A binder at this site has to cover exposed aromatic side chains while accommodating the charged and polar groups around them, which are costly to strip of water. The target is a LexA repressor DNA-binding domain-containing protein from Chloroflexota, possibly represented by a single domain, and the binder is a nanobody. All structures and outcomes here are computed, not measured, and each outcome reflects an assessment of the modelled interface.

Target sequence: MSDDNPKNRDRVFEFIVEYKREHDGTAPSIKEIAQSCFLSKSTVKHHLFMLEREKRIRVVGRRAIEVIGGSWDMPDDEG

Starting nanobody: QVQLQESGGGLVQAGGSLRLSCAASAALSRFSGMGWYRQAPGKERAAAAAAFLDGGTNAADSVKGRFTISRDNAKNTVYLQMNSLKPEDTAVYYCAARLRSNIGYLYWGQGTQVTVSS

Numbering runs sequentially along each chain, without an antibody numbering scheme. The site is largely helical, with target Phe15 and Tyr19 near Arg11, Glu18 and Glu22, and a stretch from Ala34 to Cys37 leading into a loop that bears Phe38 and Leu39. Every substitution is made in the nanobody and compared with the baseline, the best design up to that point.

## Trial 1

The substitution p.Phe52Ala shortens a CDR2 residue that rests against target Arg11, Cys37 and Phe38. The variant ranks far lower, and no reliable binding arrangement emerges. A methyl group probably cannot replace the broad surface that the ring offers these residues.

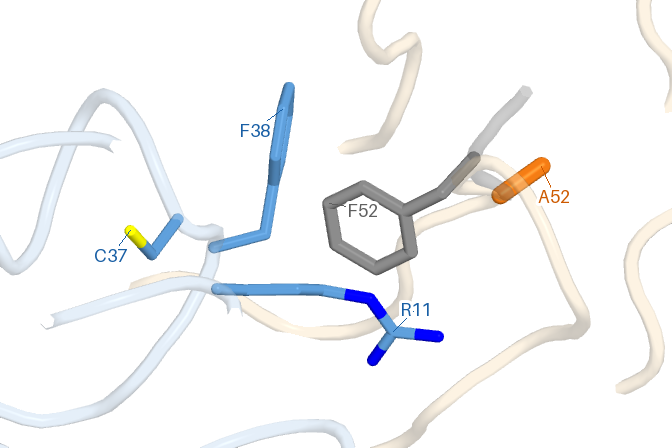
Close-up of p.Phe52Ala overlaid on the baseline complex near Arg11, Cys37 and Phe38, with the old side chain gray, the new one orange and target residues blue. The close-ups each come from a single predicted structure, whose polar contacts are dashed; only those that persist from model to model count as bonds in the text.

## Trial 2

Asp54 in CDR2 forms a salt bridge with target Arg11, and p.Asp54Tyr replaces it with a neutral aromatic residue. This is predicted to be damaging. The nanobody's placement becomes uncertain, plausibly because the arginine loses its oppositely charged partner.

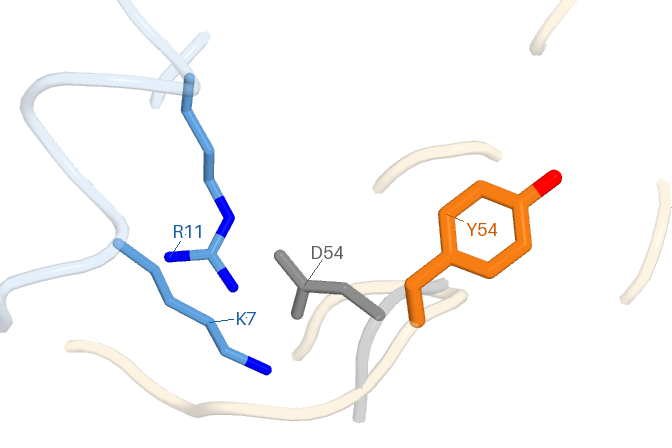
The p.Asp54Tyr substitution with target Lys7 and Arg11.

## Trial 3

In CDR2, p.Asn58Ala removes an amide that hydrogen-bonds to target Asn8 and the backbone of Cys37. The design ranks lower and cannot be positioned with confidence. Alanine's side chain forms no hydrogen bonds, which may explain the loss.

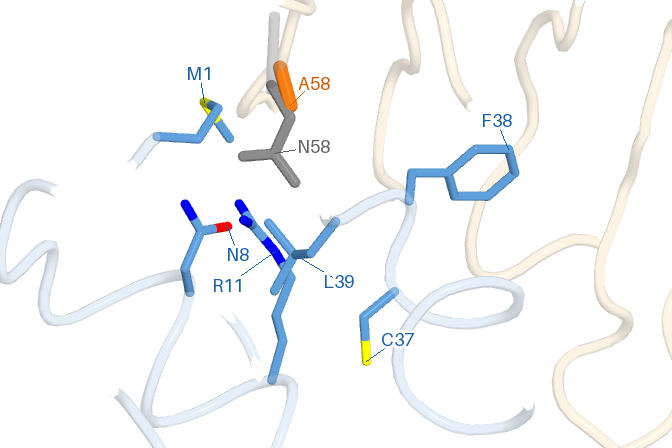
Position 58 in p.Asn58Ala, with target residues including Asn8, Cys37 and Phe38.

## Trial 4

Arg98 in CDR3 lies against target Phe15 and Ser36 and hydrogen-bonds to the Ser36 backbone. Trimming it with p.Arg98Ala is predicted to be advantageous, and the variant becomes the baseline. Ala98 only grazes Ser36, and the backbone of nanobody Asn102 loses its hydrogen bond to target Glu22. The contacts do not explain the gain, although confining a long, charged side chain may have cost more than its interactions returned.

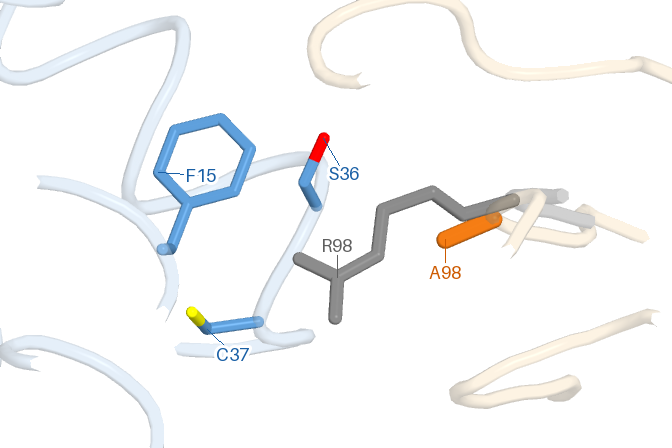
The p.Arg98Ala substitution beside target Phe15, Ser36 and Cys37.

## Trial 5

The substitution p.Asn58Tyr enlarges a residue that now touches target Met1 and hydrogen-bonds to Asn8. A much weaker binder is expected, and the model finds no dependable arrangement. Tyrosine may be too long for this space, with its polar group too far out to stand in for the amide.

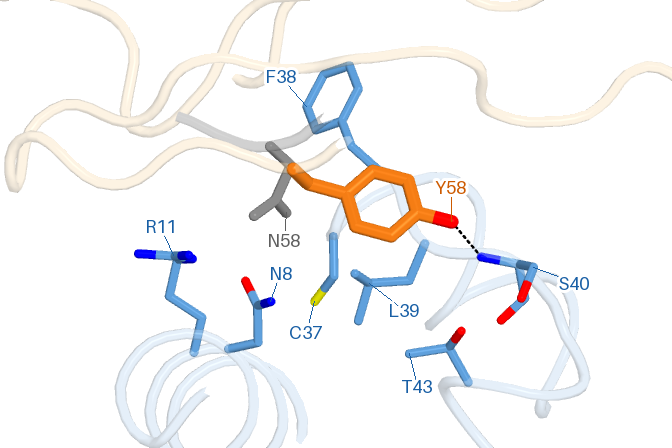
Position 58 in p.Asn58Tyr, with target residues including Asn8, Phe38 and Leu39.

## Trial 6

Ala50 in CDR2 sits against target Phe38, and p.Ala50Arg puts a long, charged side chain there. The result ranks far below the baseline, with no well-defined complex. Arginine probably crowds the space that the target's ring occupies.

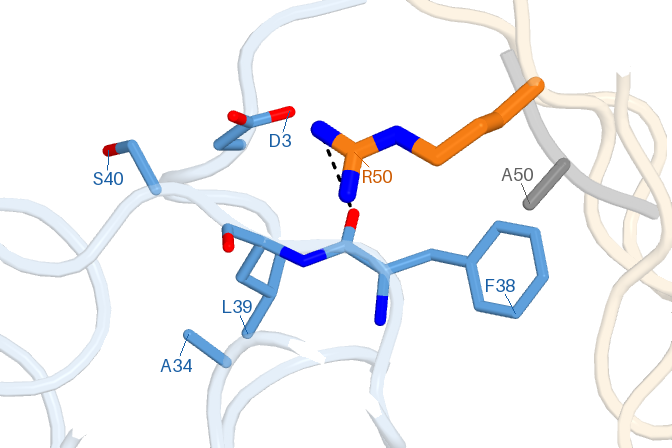
The p.Ala50Arg substitution among target residues including Ala34, Phe38 and Leu39.

## Trial 7

Together, p.Phe52Asp and p.Asp54Gln replace the ring against target Arg11, Cys37 and Phe38 and the acid paired with Arg11. The combination is predicted to be severely damaging, and its binding mode is unresolved. Moving the negative charge to position 52 apparently fails to make up for the lost ring and salt bridge, though the two effects cannot be separated.

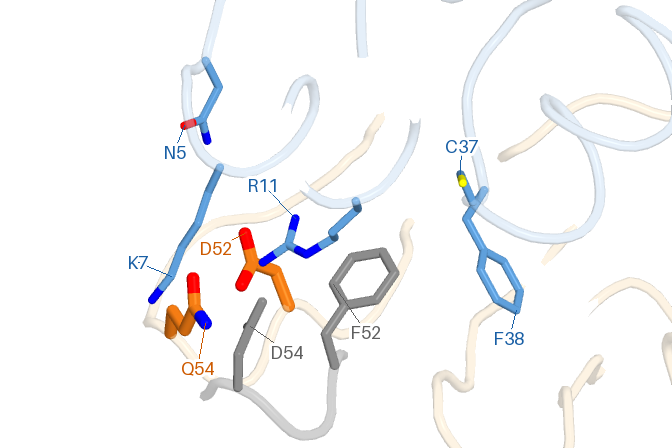
The p.Phe52Asp and p.Asp54Gln variant overlaid on the baseline complex, near target residues including Arg11, Cys37 and Phe38.

## Trial 8

In CDR3, p.Asn102Asp adds a negative charge to a residue that only brushes target Glu22. It is predicted to be tolerated, and the baseline stays. Asp102 makes no consistent target contact, and nanobody Ile103 loses its backbone hydrogen bond to Glu22, suggesting that this bond contributes little.

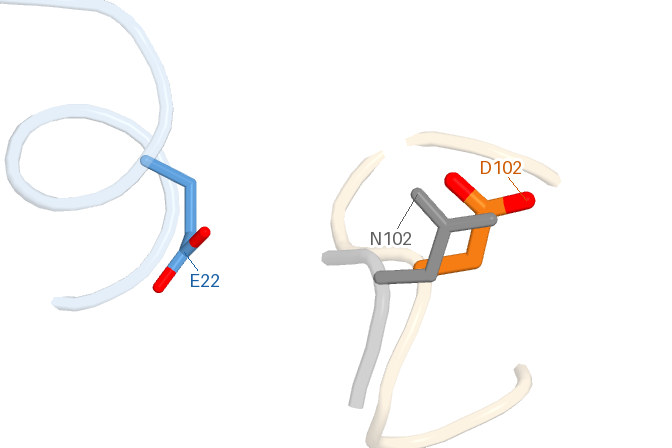
The p.Asn102Asp substitution with target Glu22.

## Trial 9

Leu106 in CDR3 contacts target Gln35 and Ser36, and p.Leu106Phe makes it aromatic. The variant is expected to be a stronger binder and is carried forward. Phe106 keeps these contacts and reaches target Phe38, while nanobody framework residue Trp108 settles against Gln35. The larger, flatter side chain probably completes the nonpolar enclosure around Phe38.

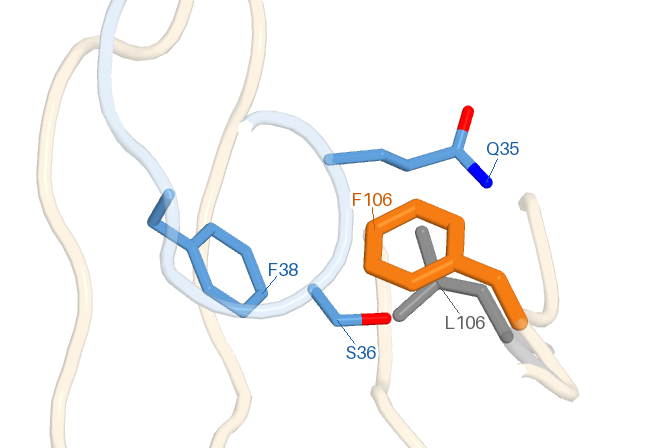
The p.Leu106Phe substitution beside target Gln35, Ser36 and Phe38.

## Trial 10

Met34 in CDR1 makes only glancing contact with target Phe38. With p.Met34Ser, the ranking is essentially unchanged, so methionine is retained. Serine's contact is equally faint, consistent with this side chain playing little part at the interface.

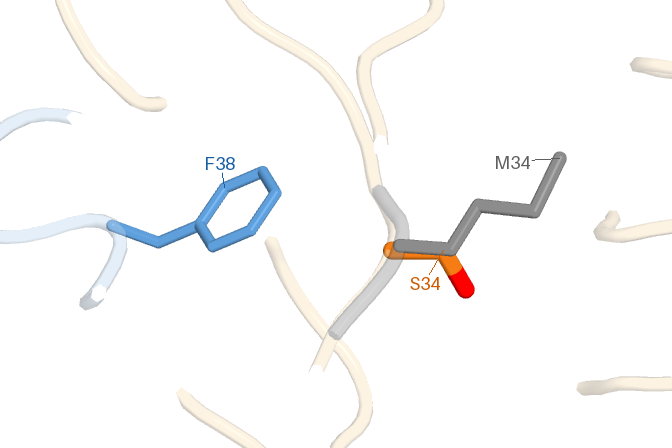
The p.Met34Ser substitution with target Phe38.

## Trial 11

The substitution p.Gly104Ser adds a small polar side chain in CDR3, where glycine skims target Phe15, Tyr19 and Ser36. It is predicted to be tolerated but is not adopted. Ser104 lightly touches Tyr19, Glu22 and His23, so it seems to fit without adding a useful interaction.

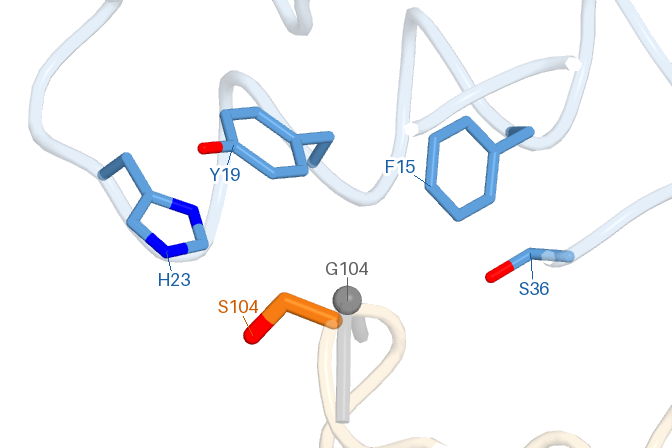
The p.Gly104Ser substitution with target Phe15, Tyr19, His23 and Ser36.

## Trial 12

With p.Met34Val, a branched nonpolar residue replaces the methionine at the fringe of target Phe38. The variant ranks about level with the baseline, which stands. Valine also just grazes the ring, reinforcing the impression that side-chain chemistry here matters little to the interface.

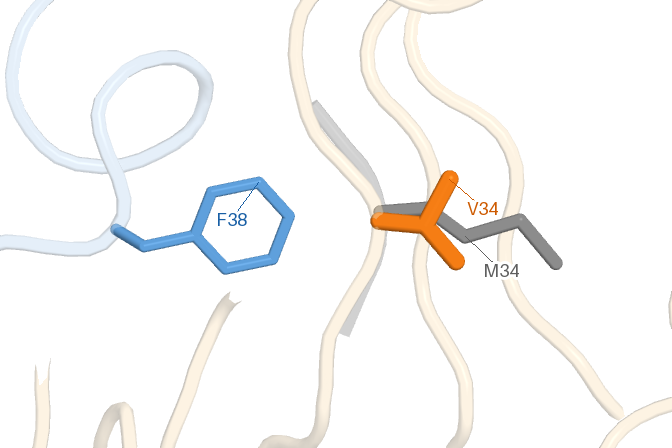
The p.Met34Val substitution with target Phe38.

## Trial 13

This trial combines p.Asn58His and p.Ile103Pro. Asn58 hydrogen-bonds to target Asn8, while Ile103 in CDR3 lies across Phe15, Glu18, Tyr19 and Glu22 and hydrogen-bonds to Glu22 through its backbone. The pair ranks higher, and both substitutions enter the baseline.

His58 hydrogen-bonds to the backbone of target Phe38 and leans on Leu39. Unlike alanine it has a polar side chain, and it is more compact than tyrosine. Pro103 covers the same residues as isoleucine and, although it cannot donate the backbone hydrogen bond, may stiffen the loop in a suitable shape. Neither substitution can be credited individually.

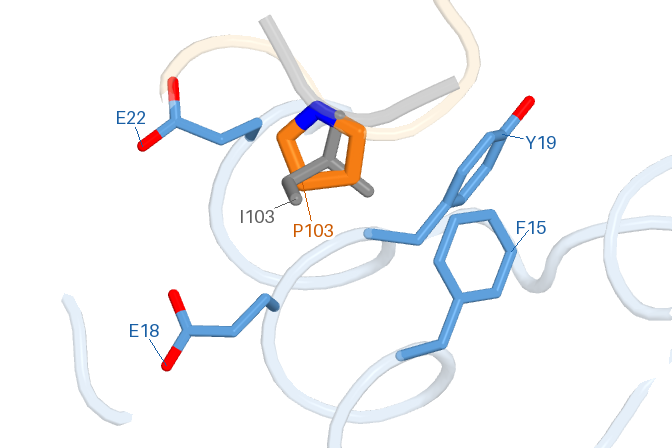
The p.Ile103Pro substitution beside target Phe15, Glu18, Tyr19 and Glu22.

## Trial 14

The substitutions p.Gly35Gln and p.Pro103Arg alter a CDR1 glycine at the edge of target Phe38 and the proline covering Phe15, Glu18, Tyr19 and Glu22. The design is expected to be a far weaker binder, and its placement is unreliable. Glutamine may crowd Phe38, or arginine may suit the aromatic patch poorly despite the nearby glutamates; either or both could be responsible.

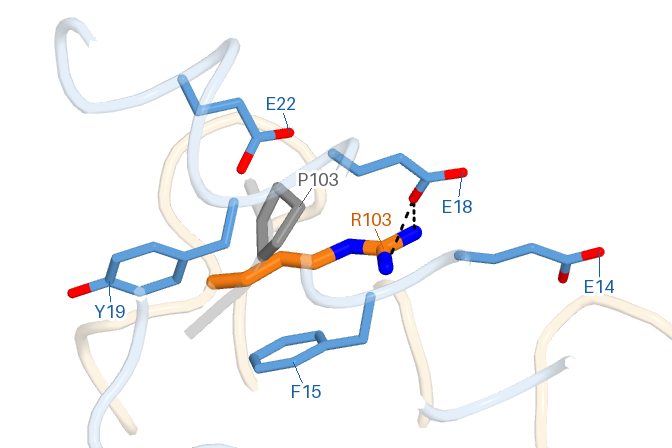
The p.Pro103Arg substitution with target Glu14, Phe15, Glu18, Tyr19 and Glu22.

## Trial 15

Here p.Phe52Val accompanies p.Asn102Val. Phe52 rests on target Arg11, Cys37 and Phe38, whereas Asn102 scarcely reaches His23. The variant ranks much lower and yields no trustworthy arrangement. Loss of the ring is the likelier cause, given the result with alanine at 52, but a contribution from Val102 cannot be excluded.

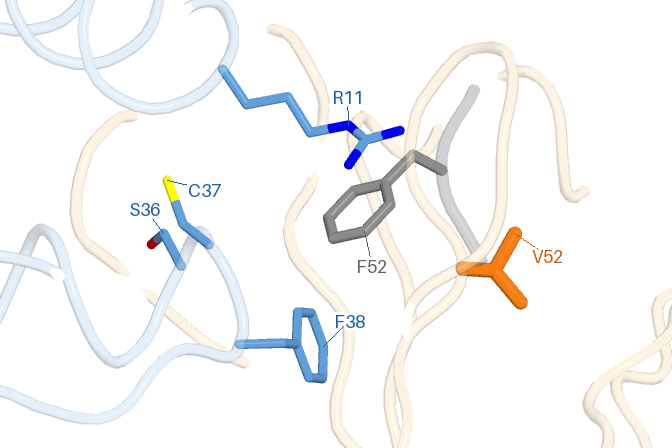
The p.Phe52Val substitution overlaid on the baseline complex, with target Arg11, Ser36, Cys37 and Phe38.

## Trial 16

The substitution p.Asn102Asp recurs, now with the asparagine lightly touching target His23. The predicted effect is neutral, and asparagine stays. Aspartate keeps the same marginal contact, probably leaving its charge exposed to water.

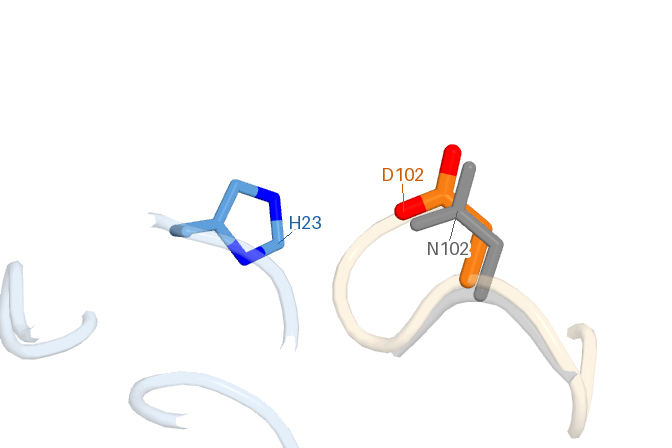
The p.Asn102Asp substitution with target His23.

## Trial 17

Adding a hydroxyl through p.Phe106Tyr modifies the ring that meets target Gln35, Ser36 and Phe38. This is predicted to be damaging. Tyr106 retains only Gln35, and nanobody His58 loses its hydrogen bond to the Phe38 backbone. The hydroxyl may fit poorly in the nonpolar enclosure, displacing the ring and shifting the wider interface.

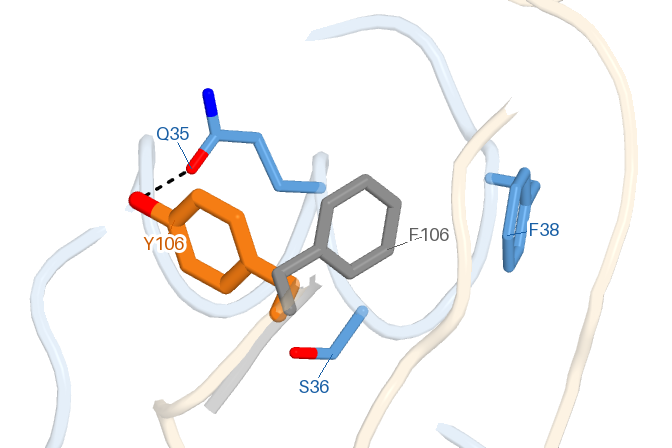
The p.Phe106Tyr substitution beside target Gln35, Ser36 and Phe38.

## Trial 18

Thr57 in CDR2 has only a faint contact with target Arg11, and p.Thr57Ile makes it larger and nonpolar. The variant ranks lower. Ile57 brushes target Met1 instead, and such marginal contacts offer no clear explanation.

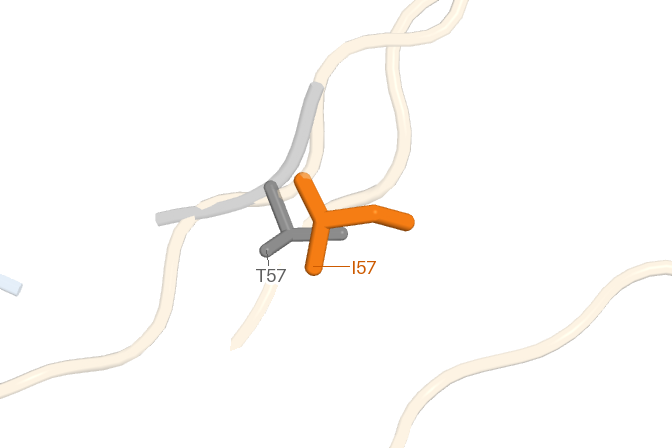
The p.Thr57Ile substitution, with no target residue close enough to be drawn.

## Trial 19

The substitution p.Gly104Val introduces a branched side chain where glycine skims target Phe15, Tyr19 and Ser36. It is predicted to be strongly damaging. Val104 presses against Tyr19, but nanobody Pro103 loses contact with target Glu22, and nanobody Trp108 with target Gln35. Since serine is tolerated, valine's bulk or branching probably distorts CDR3, outweighing the local gain.

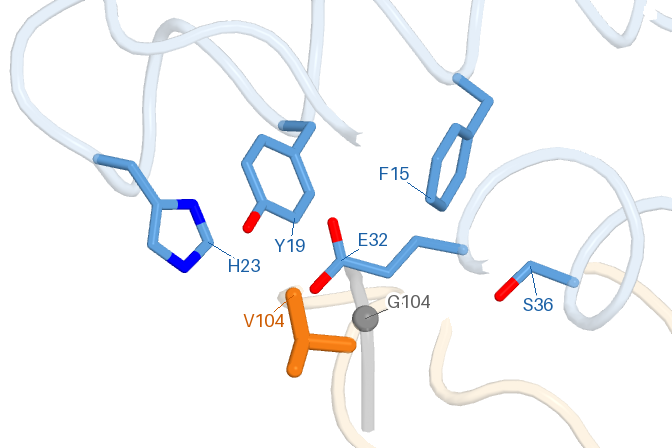
The p.Gly104Val substitution with target Phe15, Tyr19, His23, Glu32 and Ser36.

## What the predictions favor

The best design comes from trial 13 and carries p.Asn58His, p.Arg98Ala, p.Ile103Pro and p.Leu106Phe. It ranks far higher than the starting nanobody, although confidence in its predicted interface is moderate.

Final nanobody: QVQLQESGGGLVQAGGSLRLSCAASAALSRFSGMGWYRQAPGKERAAAAAAFLDGGTHAADSVKGRFTISRDNAKNTVYLQMNSLKPEDTAVYYCAAALRSNPGYFYWGQGTQVTVSS

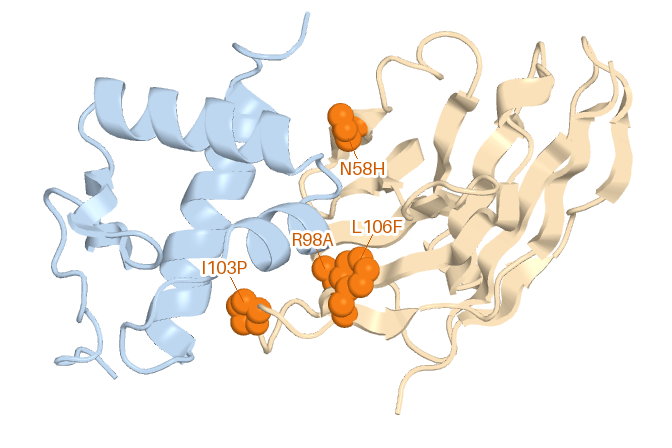
The whole final complex, with the target pale blue, the nanobody pale orange and side chains that differ from the start as orange spheres.

The predictions favor a close, mostly nonpolar enclosure for target Phe38. Nanobody Ala47, Ala50 and Ala96 leave room for its ring, while Tyr37, Phe52 and Phe106 supply aromatic walls. Phenylalanine is preferred at 52, and at 106 it outranks both leucine and tyrosine.

Around this center, the models favor an acid at nanobody position 54 to pair with target Arg11, a medium-sized hydrogen-bonding residue at 58, and alanine over arginine at 98. A compact nonpolar residue at 103 covers target Phe15 and Tyr19, with proline favored in combination with His58. Nanobody Tyr37 and Trp108 both engage target Gln35, though neither is varied here.

Position 34 accepts serine or valine, and 102 accepts aspartate, without predicted benefit. The predictions argue against removing the ring at 52 or the charge at 54, and against arginine at 50, isoleucine at 57, alanine or tyrosine at 58, and Gln35 combined with Arg103 in the nanobody. Position 104 is best kept small and unbranched.